# An antibody Fv against copper resistance protein C

Our starting design is an antibody Fv that sits across two loops and the neighbouring strands of copper resistance protein C from Pseudomonas syringae pv. tomato.

Here is the target: HPKLVSSTPAEGSEGAAPAKIELHFSENLVTQFSGAKLVMTAMPGMEHSPMAVKAAVSGGGDPKTMVITPASPLTAGTYKVDWRAVSSDTHPITGSVTFKVK

And here is the starting design: VH: EVQLVQSGAEVKKPGSSVKVSCKASGGIFSELDISWVRQAPGQGLEWMGGIFPDVDKENYAQKFQGRVTITADESTSTAYMELSSLRSEDTAVYYCARSPPDDPVLLDSWGQGTLVTVSS VL: NFMLTQPHSVSESPGKTVTISCTRSSGSFEDSLVYWYQQRPGSAPTTVIYRNSNLPSGVPDRFSGSIDSSSNSASLTISGLKTEDEADYYCQSLDLIFEEIVFGGGTKLTVL

Predicted complex (target, then binder):
């Protein structure tokens, strides 16, 4: 079963807007059966319902990496990446990573 | 128990397009992976592609890349498959099928099939 | 893509045992999972084996699946054949290079 090993930005981190979000998994992904969504869950001082953030999802050069590239620079707020990872054992694992942009 | 009900049979001319619908009931639509599989008369099964609504992902078999578009409408719990530039060899029964949450490769529930006939 | 080759037809008498083969043209089944589907005339396919050897709820245990690494093949075995087992049978696997689902050509089982 694939497991999320690390991410940039890291879970719970706060920092500058990333140009790319990277998810690093324990196993090679079957890319065509794996994916992610990027949502914004809060603006500064205000939580809100998840709002879709346009992004492209691709494989990294490393087959264990999923890359999420926002279509536009991220504004200050709280973001969540909802991801799905499938490896050769075909068991999908889902999870999320939350980070803040100041 | 997930049930899949497809739109009715269609007769199409070469060069046109067809859009087949697949309405799901008995599950949470965002958790349903839907594949499309076709079967020409007297022939075997052929996977065309699928959709994973939870992450807005579609995938396509290389044979159909560029001719097939798979979409979903969560508000109506309906998946769609559109095949363009139809040829007589596209005459087939088109099935939708769903995968369970723990195996996106297993097709464990199938629609009744939709016959698409392409003739001049 | 690899191909999954099945015999075009097999036949056997009621009460007997039949084995339907599924041979992979390239790469090893050791790295793959195999699924088997039954299709009766005029009906959509239904699953009889998933992930090499597992039975879905409602499928009788006279159906079994196995992998033979030495011949690079998967097998569906049906014991105690009944006339209702007369159907087409398809193996299926995931192509890990092209990342798409592949079906075998299908086998017509006749119960004589």
């Amino acid at each position: 079963h694939p497991k999320l090993v690390s991410s940039t930005p890291a879970e719970g981190s706060e920092g500058a807007a990333p140009a790319k979000i990277e998810l690093h998994f324990s196993e090679n992904l079957v890319t065509q059966f794996s994916g992610a969504k990027l949502v914004m869950t809060a603006m500064p001082g205000m939580e809100h319902s998840p709002m879709a953030v346009k992004a492209a999802v691709s494989g990294g050069g490393d087959p264990k990496t999923m890359v999420i590239t926002p279509a536009s620079p991220l504004t200050a707020g709280t973001y969540k990446v909802d991801w799905r990872a499938v490896s050769s054992d075909t068991h999908p694992i889902t999870g999320s990573v939350t980070f803040k942009v100041k | 128990e997930v049930q899949l009900v497809q739109s009715g049979a269609e007769v199409k001319k070469p060069g046109s397009s067809v859009k087949v619908s697949c309405k799901a009931s008995g599950g949470i639509f965002s958790e349903l992976d839907i594949s499309w599989v076709r079967q020409a008369p007297g022939q075997g099964l052929e996977w065309m592609g699928g959709i994973f609504p939870d992450v807005d992902k579609e995938n396509y078999a290389q044979k159909f890349q560029g001719r097939v578009t798979i979409t979903a409408d969560e508000s109506t719990s309906t998946a769609y498959m559109e095949l363009s530039s139809l040829r007589s060899e596209d005459t087939a029964v088109y099935y939708c099928a769903r995968s369970p949450p723990d195996d996106p490769v297993l097709l464990d529930s199938w629609g009744q099939g939709t016959l698409v006939t392409v003739s001049s | 893509n690899f191909m999954l080759t099945q015999p075009h037809s097999v036949s056997e008498s009621p009460g007997k045992t039949v084995t339907i083969s599924c041979t992979r043209s390239s790469g090893s089944f050791e790295d793959s999972l195999v699924y088997w589907y039954q299709q009766r005339p005029g009906s959509a396919p239904t699953t009889v084996i998933y992930r090499n050897s597992n039975l879905p709820s409602g499928v009788p245990d006279r159906f079994s699946g196995s992998i033979d690494s030495s011949s690079n093949s998967a097998s569906l075995t049906i014991s105690g054949l009944k006339t209702e087992d007369e159907a087409d049978y398809y193996c299926q696997s995931l192509d890990l290079i092209f990342e798409e689902i592949v079906f075998g050509g299908g086998t017509k089982l006749t119960v004589l």

Every structure and every statement about binding here comes from computation, not experiment. Numbering is sequential along each chain.

On one target loop, Phe33 is surrounded by heavy-chain Trp47, Phe52 and Pro104 and light-chain Leu94 and Ile101. On the other, target Thr90 meets CDR-H3, CDR-L1 and CDR-L2. On the strands, target Arg84 forms salt bridges with heavy-chain Asp33 and Asp54. Each trial alters the best design so far, which we call the baseline.

## CDR-H2 and the light-chain loops

We begin with heavy-chain F52I/P53L. The phenylalanine rests against target Phe33 and Arg84, and the proline grazes Lys37. Predicted affinity increases, and this becomes the baseline. Isoleucine keeps both partners, leucine makes no lasting contact, and heavy-chain Tyr60 gains a backbone hydrogen bond to target Gln32. Several polar contacts disappear, so the contacts alone don't explain the gain.

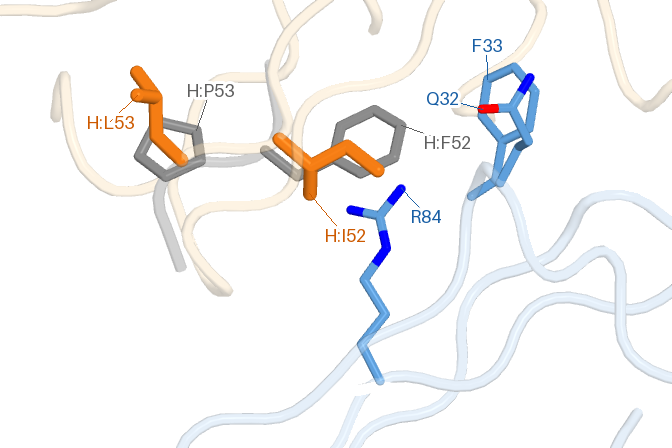
Heavy-chain F52I/P53L near target Gln32, Phe33 and Arg84, with old side chains gray, new ones orange and target residues blue. Dashes in these pictures mark polar contacts in a single prediction; the text counts only contacts that most of the models share.

Next comes light-chain S32T/L33Y/E99Q. The serine has no steady partner, the leucine brushes target Asp89 and Thr90, and the glutamate hydrogen-bonds to the backbone of Thr31 and Gln32. The variant ranks about the same, so the baseline stays. Threonine bonds to target Ser88 and tyrosine leans on Asp89. Glutamine still bonds to the same backbone, suggesting that charge is unnecessary there.

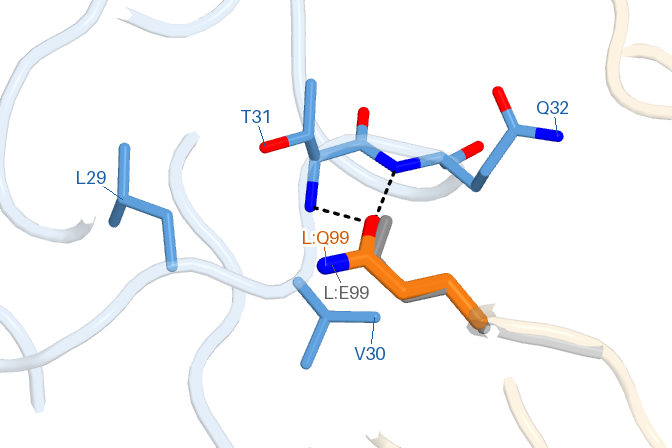
Light-chain E99Q beside target Val30, Thr31 and Gln32.

Now take heavy-chain K57N/D103L with light-chain Y35T. The lysine lies along target Gln32 and bonds to the backbone of Thr31 and Ser34; the aspartate bonds to Thr90, which the tyrosine skims. The modelled interaction gets far weaker. Asparagine keeps the backbone bonds but leaves Gln32, while leucine and threonine have no stable contact. Loosening both target loops together may be the cost.

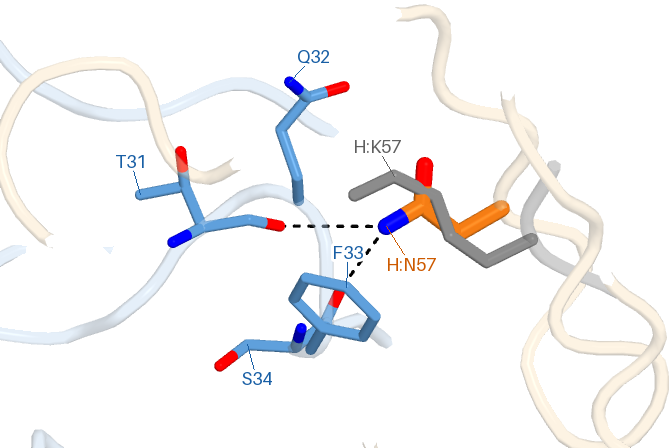
Heavy-chain K57N with target Thr31 through Ser34.

Trial four combines heavy-chain I52H/L53Y with light-chain R51Y. The isoleucine touches target Phe33 and Arg84, the leucine is free, and the arginine bonds to Asp89 and Thr90. This set is expected to reduce affinity. Yet histidine adds a bond to target Arg84, heavy-chain Tyr53 reaches Lys37, and light-chain Tyr51 trades Thr90 for His91. Perhaps these bonds don't repay the cost of displacing water.

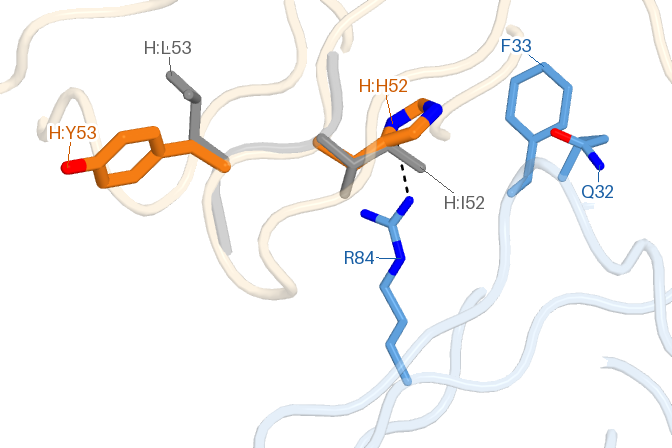
Heavy-chain I52H/L53Y near target Gln32, Phe33 and Arg84.

## Around target Phe33 and Pro92

Heavy-chain I52R/P104I changes two neighbours of target Phe33; the isoleucine also meets Arg84, and the proline Val86 and Pro92. Predicted affinity holds level. Heavy-chain Ile104 gains a backbone bond with target Thr90, but the new arginine sits near the like-charged Arg84, and heavy-chain Lys57 loses its hydrogen bonds. Gains and losses may cancel.

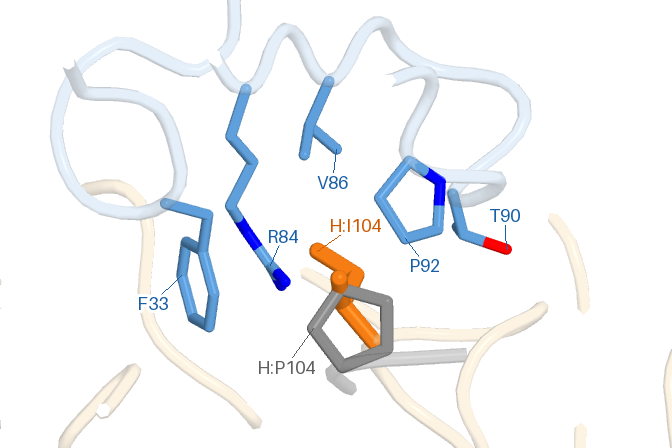
Heavy-chain P104I among target Phe33, Val86, Thr90 and Pro92.

Consider heavy-chain D56Q/P101Y with light-chain L94F. The aspartate and proline just reach target Lys37 and Pro92, respectively, while the leucine sits on Val30 and Phe33. The ranking hardly moves. Tyrosine bonds to target Thr94 and phenylalanine extends to Thr90, possibly offset by lost contacts with Ser34, Val86 and Asp89.

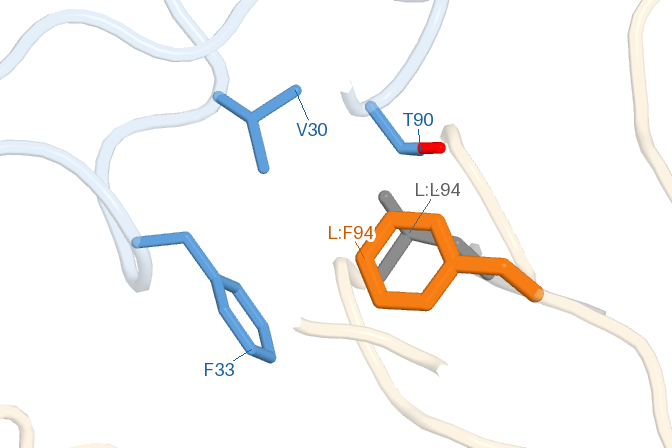
Light-chain L94F with target Val30, Phe33 and Thr90.

Trial seven pairs heavy-chain D54S with light-chain E99Q. The aspartate's backbone bonds to target Lys37, and the glutamate lies along Val30, Thr31 and Gln32. The pair is expected to enhance affinity slightly, and we carry it forward. Serine keeps the Lys37 bond, and glutamine still bonds to Thr31 and Gln32. No contact is added; neutral side chains may simply be easier to bury.

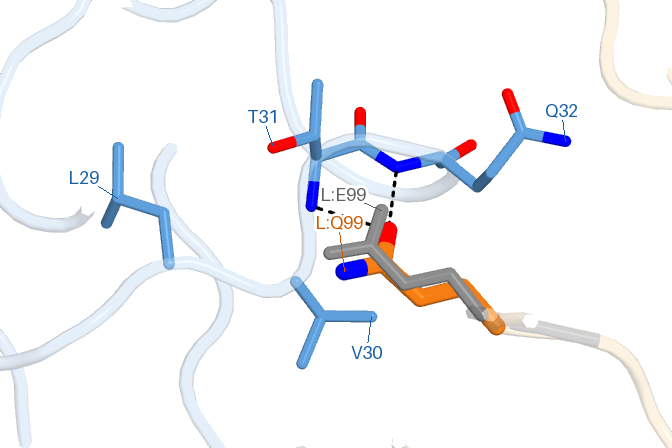
Light-chain E99Q along target Leu29 through Gln32.

Then we have heavy-chain D102S/P104I with light-chain L94I. The aspartate skims target Thr90 through Pro92, the proline covers Val86 and Pro92, and the leucine meets Val30 and Phe33. The modelled interaction is essentially unchanged. Backbone bonds form to target His91 and Thr90, perhaps balanced by thinner light-chain packing on Val30 and Phe33.

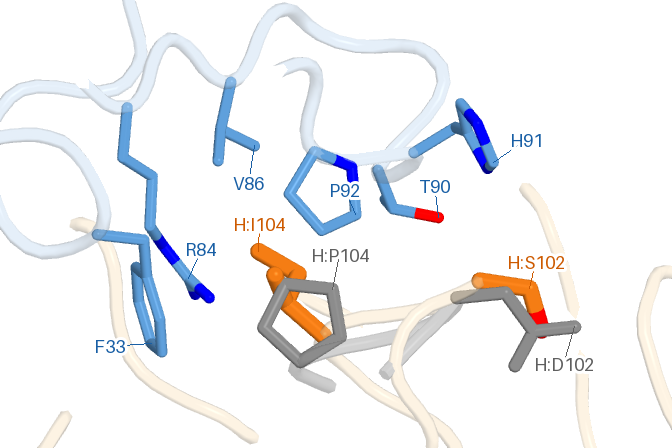
Heavy-chain D102S/P104I near target Val86, Thr90, His91 and Pro92.

What about heavy-chain I52D/K57Y/P101I? The isoleucine contacts target Phe33 and Arg84, the lysine holds Thr31, Gln32 and Ser34, and the proline grazes Pro92. Predicted affinity decreases sharply. Aspartate forms a salt bridge with target Arg84 but abandons Phe33, tyrosine drops the Ser34 bond, and the new isoleucine adds no contact. Lost hydrophobic cover or the missing lysine could be responsible.

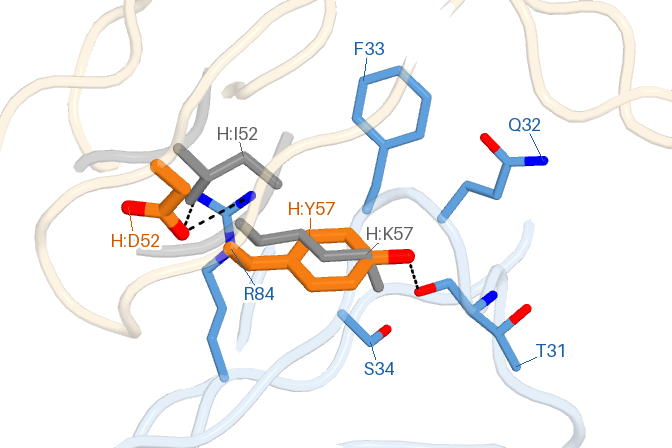
Heavy-chain I52D/K57Y with target Thr31 through Ser34 and Arg84.

Trial ten joins heavy-chain P104A to light-chain D31S/L33Y. The proline rests on target Val86 and Pro92, the aspartate has no regular partner, and the leucine brushes Asp89 and Thr90. This is expected to be a stronger binder and becomes the baseline. Alanine keeps the packing and adds a backbone bond with target Thr90, plausibly through the amide hydrogen that proline lacks. Tyrosine settles against Asp89, and serine just reaches Ser88. Heavy-chain Ile104 makes the same backbone bond without a net gain, so we cannot credit that bond alone.

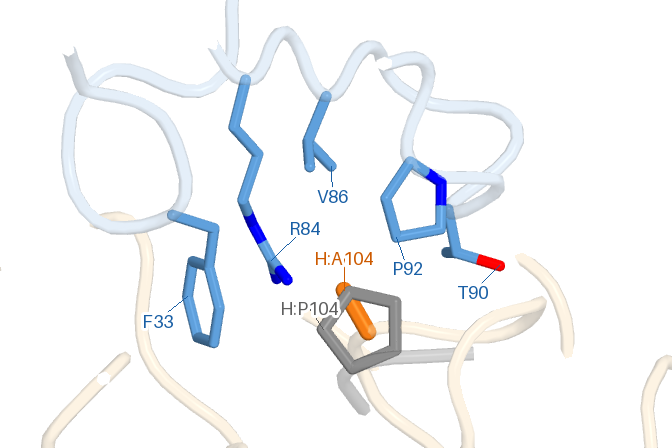
Heavy-chain P104A beside target Val86, Thr90 and Pro92.

## Along target Gln32 and Asp89

We turn to heavy-chain N59Q with light-chain L94I. The asparagine bonds to the backbone of target Gln32, and the leucine touches Val30 and Phe33. The pair ranks level with the baseline. Glutamine keeps the bond and reaches Phe33, while isoleucine lets go of Val30, apparently an even trade.

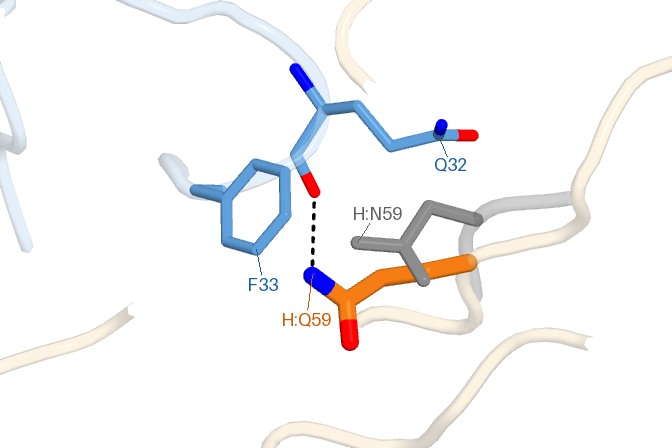
Heavy-chain N59Q with target Gln32 and Phe33.

Next is heavy-chain I52F with light-chain S31G/Q99E. The isoleucine meets target Phe33 and Arg84, the serine skims Ser88, and the glutamine bonds to Thr31 and Gln32. Predicted affinity stays much the same. Each replacement keeps those contacts, which suggests these positions allow some latitude.

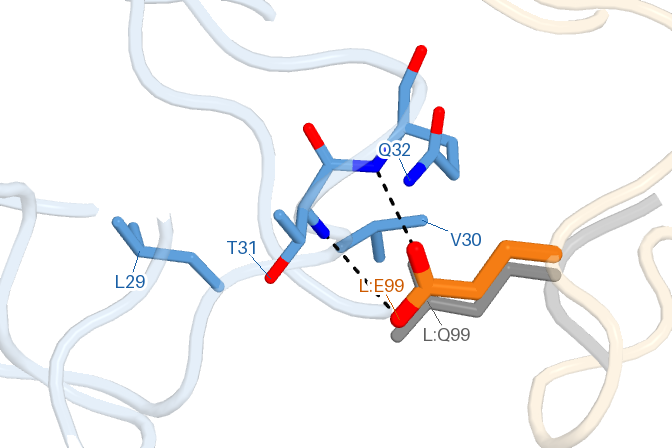
Light-chain Q99E near target Val30, Thr31 and Gln32.

In trial thirteen, heavy-chain P101L accompanies light-chain Y33N. The proline lightly touches target Pro92, and the tyrosine leans on Asp89. We see no real shift in ranking. Leucine remains peripheral, and asparagine bonds to the Asp89 backbone, perhaps substituting for the ring's packing. Heavy-chain Asp103 loses its bond to target Thr90.

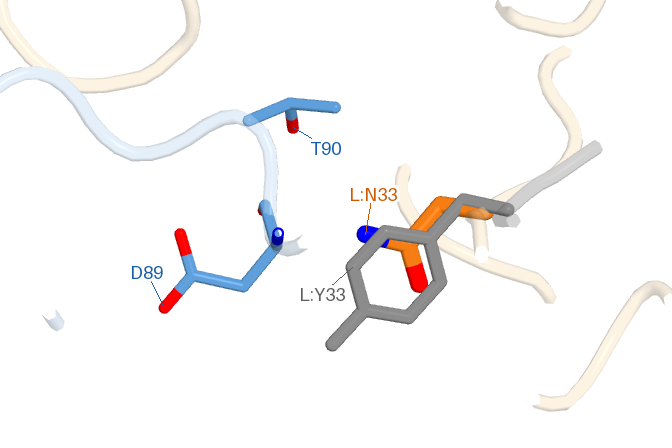
Light-chain Y33N beside target Asp89 and Thr90.

## The strand face and the loop edges

Now take heavy-chain V55L with light-chain Q99E. The valine lies over target Gly35, Ala36 and Arg84, and the glutamine bonds to Thr31 and Gln32. The modelled interaction is about as strong as before. Both replacements retain those partners, so leucine's extra carbon seems to add little.

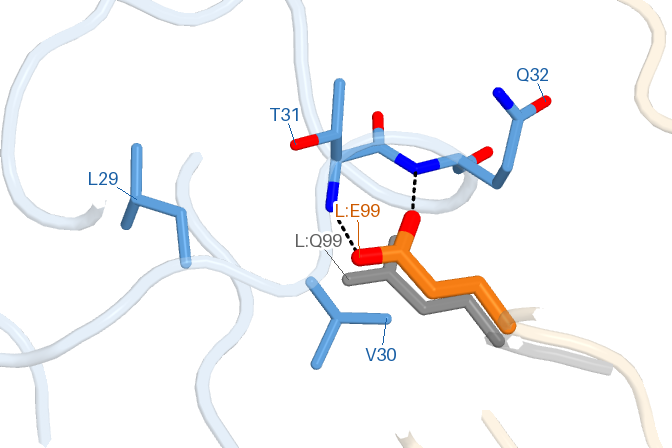
Light-chain Q99E along target Leu29 through Gln32.

Heavy-chain V55Y/D103H replaces that same valine and the aspartate bonded to target Thr90. Predicted affinity is comparable to the baseline's. Tyrosine spreads onto target Asp82 and Trp83, while histidine only grazes Thr90 and Pro92. Wider strand packing may compensate for lost hydrogen bonds.

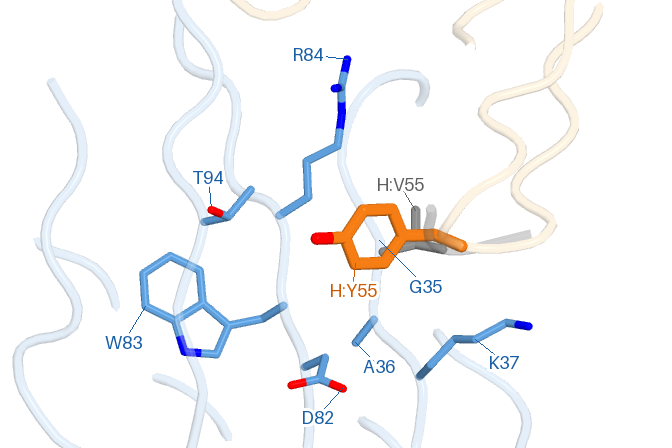
Heavy-chain V55Y over target Gly35, Ala36, Asp82, Trp83 and Arg84.

Consider heavy-chain D33E/V105P with light-chain Q99I. The aspartate pairs with target Arg84, the valine touches Thr90, and the glutamine bonds to the backbone of Thr31 and Gln32. This is expected to be a much weaker binder. The salt bridge and Thr90 contact survive, but isoleucine offers only packing, and heavy-chain Trp47 leaves target Phe33. Unsatisfied target backbone groups are a plausible cause, though no change is isolated.

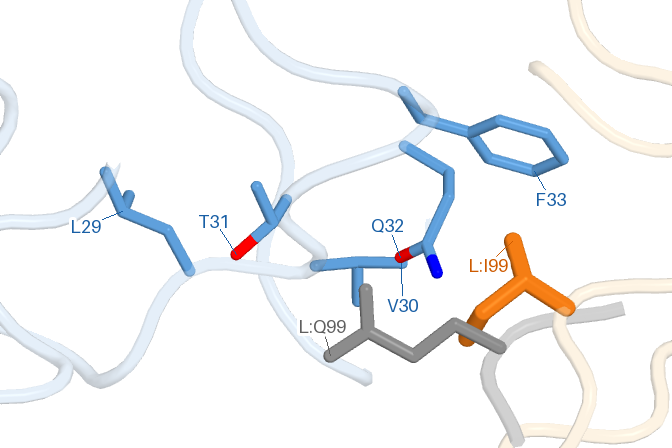
Light-chain Q99I with target Leu29 through Phe33.

Light-chain S32T/L55R alters two residues without lasting target contacts. The variant ties with the baseline, which stays. Threonine and light-chain Ser31 bond to target Ser88, while arginine finds no partner. Such bonds at the edge may be worth little more than bonds to water.

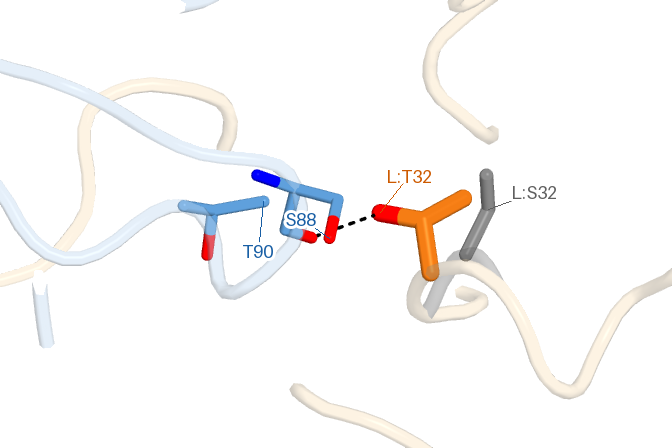
Light-chain S32T near target Ser88 and Thr90.

## The whole interface

The best design carries heavy-chain F52I/P53L/D54S/P104A and light-chain D31S/L33Y/E99Q, and it ranks far better than the start.

Here is its sequence: VH: EVQLVQSGAEVKKPGSSVKVSCKASGGIFSELDISWVRQAPGQGLEWMGGIILSVDKENYAQKFQGRVTITADESTSTAYMELSSLRSEDTAVYYCARSPPDDAVLLDSWGQGTLVTVSS VL: NFMLTQPHSVSESPGKTVTISCTRSSGSFESSYVYWYQQRPGSAPTTVIYRNSNLPSGVPDRFSGSIDSSSNSASLTISGLKTEDEADYYCQSLDLIFQEIVFGGGTKLTVL

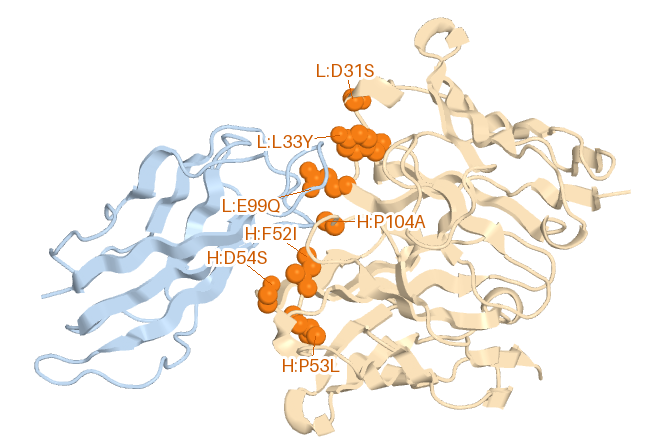
The final complex, with the target pale blue, the binder pale orange and side chains that differ from the start as orange spheres.

So what does this target want? The predictions favor hydrophobic cover for target Phe33, supplied by heavy-chain Trp47 and Ile52 and light-chain Leu94 and Ile101. Beside it, they favor polar partners for the backbone of target Thr31 and Gln32: heavy-chain Lys57, an amide at heavy-chain 59, and glutamine or glutamate at light-chain 99.

At the other loop, the favored arrangement has small heavy-chain Ala104 bonding through its backbone to target Thr90, polar neighbours such as heavy-chain Asp103 and light-chain Arg51, and light-chain Tyr33 against target Asp89. On the strands, heavy-chain Asp33 balances target Arg84, with heavy-chain Val55 packed alongside.

The combinations to avoid are those that replace heavy-chain Lys57, put aspartate at heavy-chain 52 or make light-chain 99 aliphatic, although each warning comes from grouped changes. Extra bulk at the edges brings no consistent predicted gain. The predictions favor keeping the hydrophobic centre covered and the target's loop backbones paired.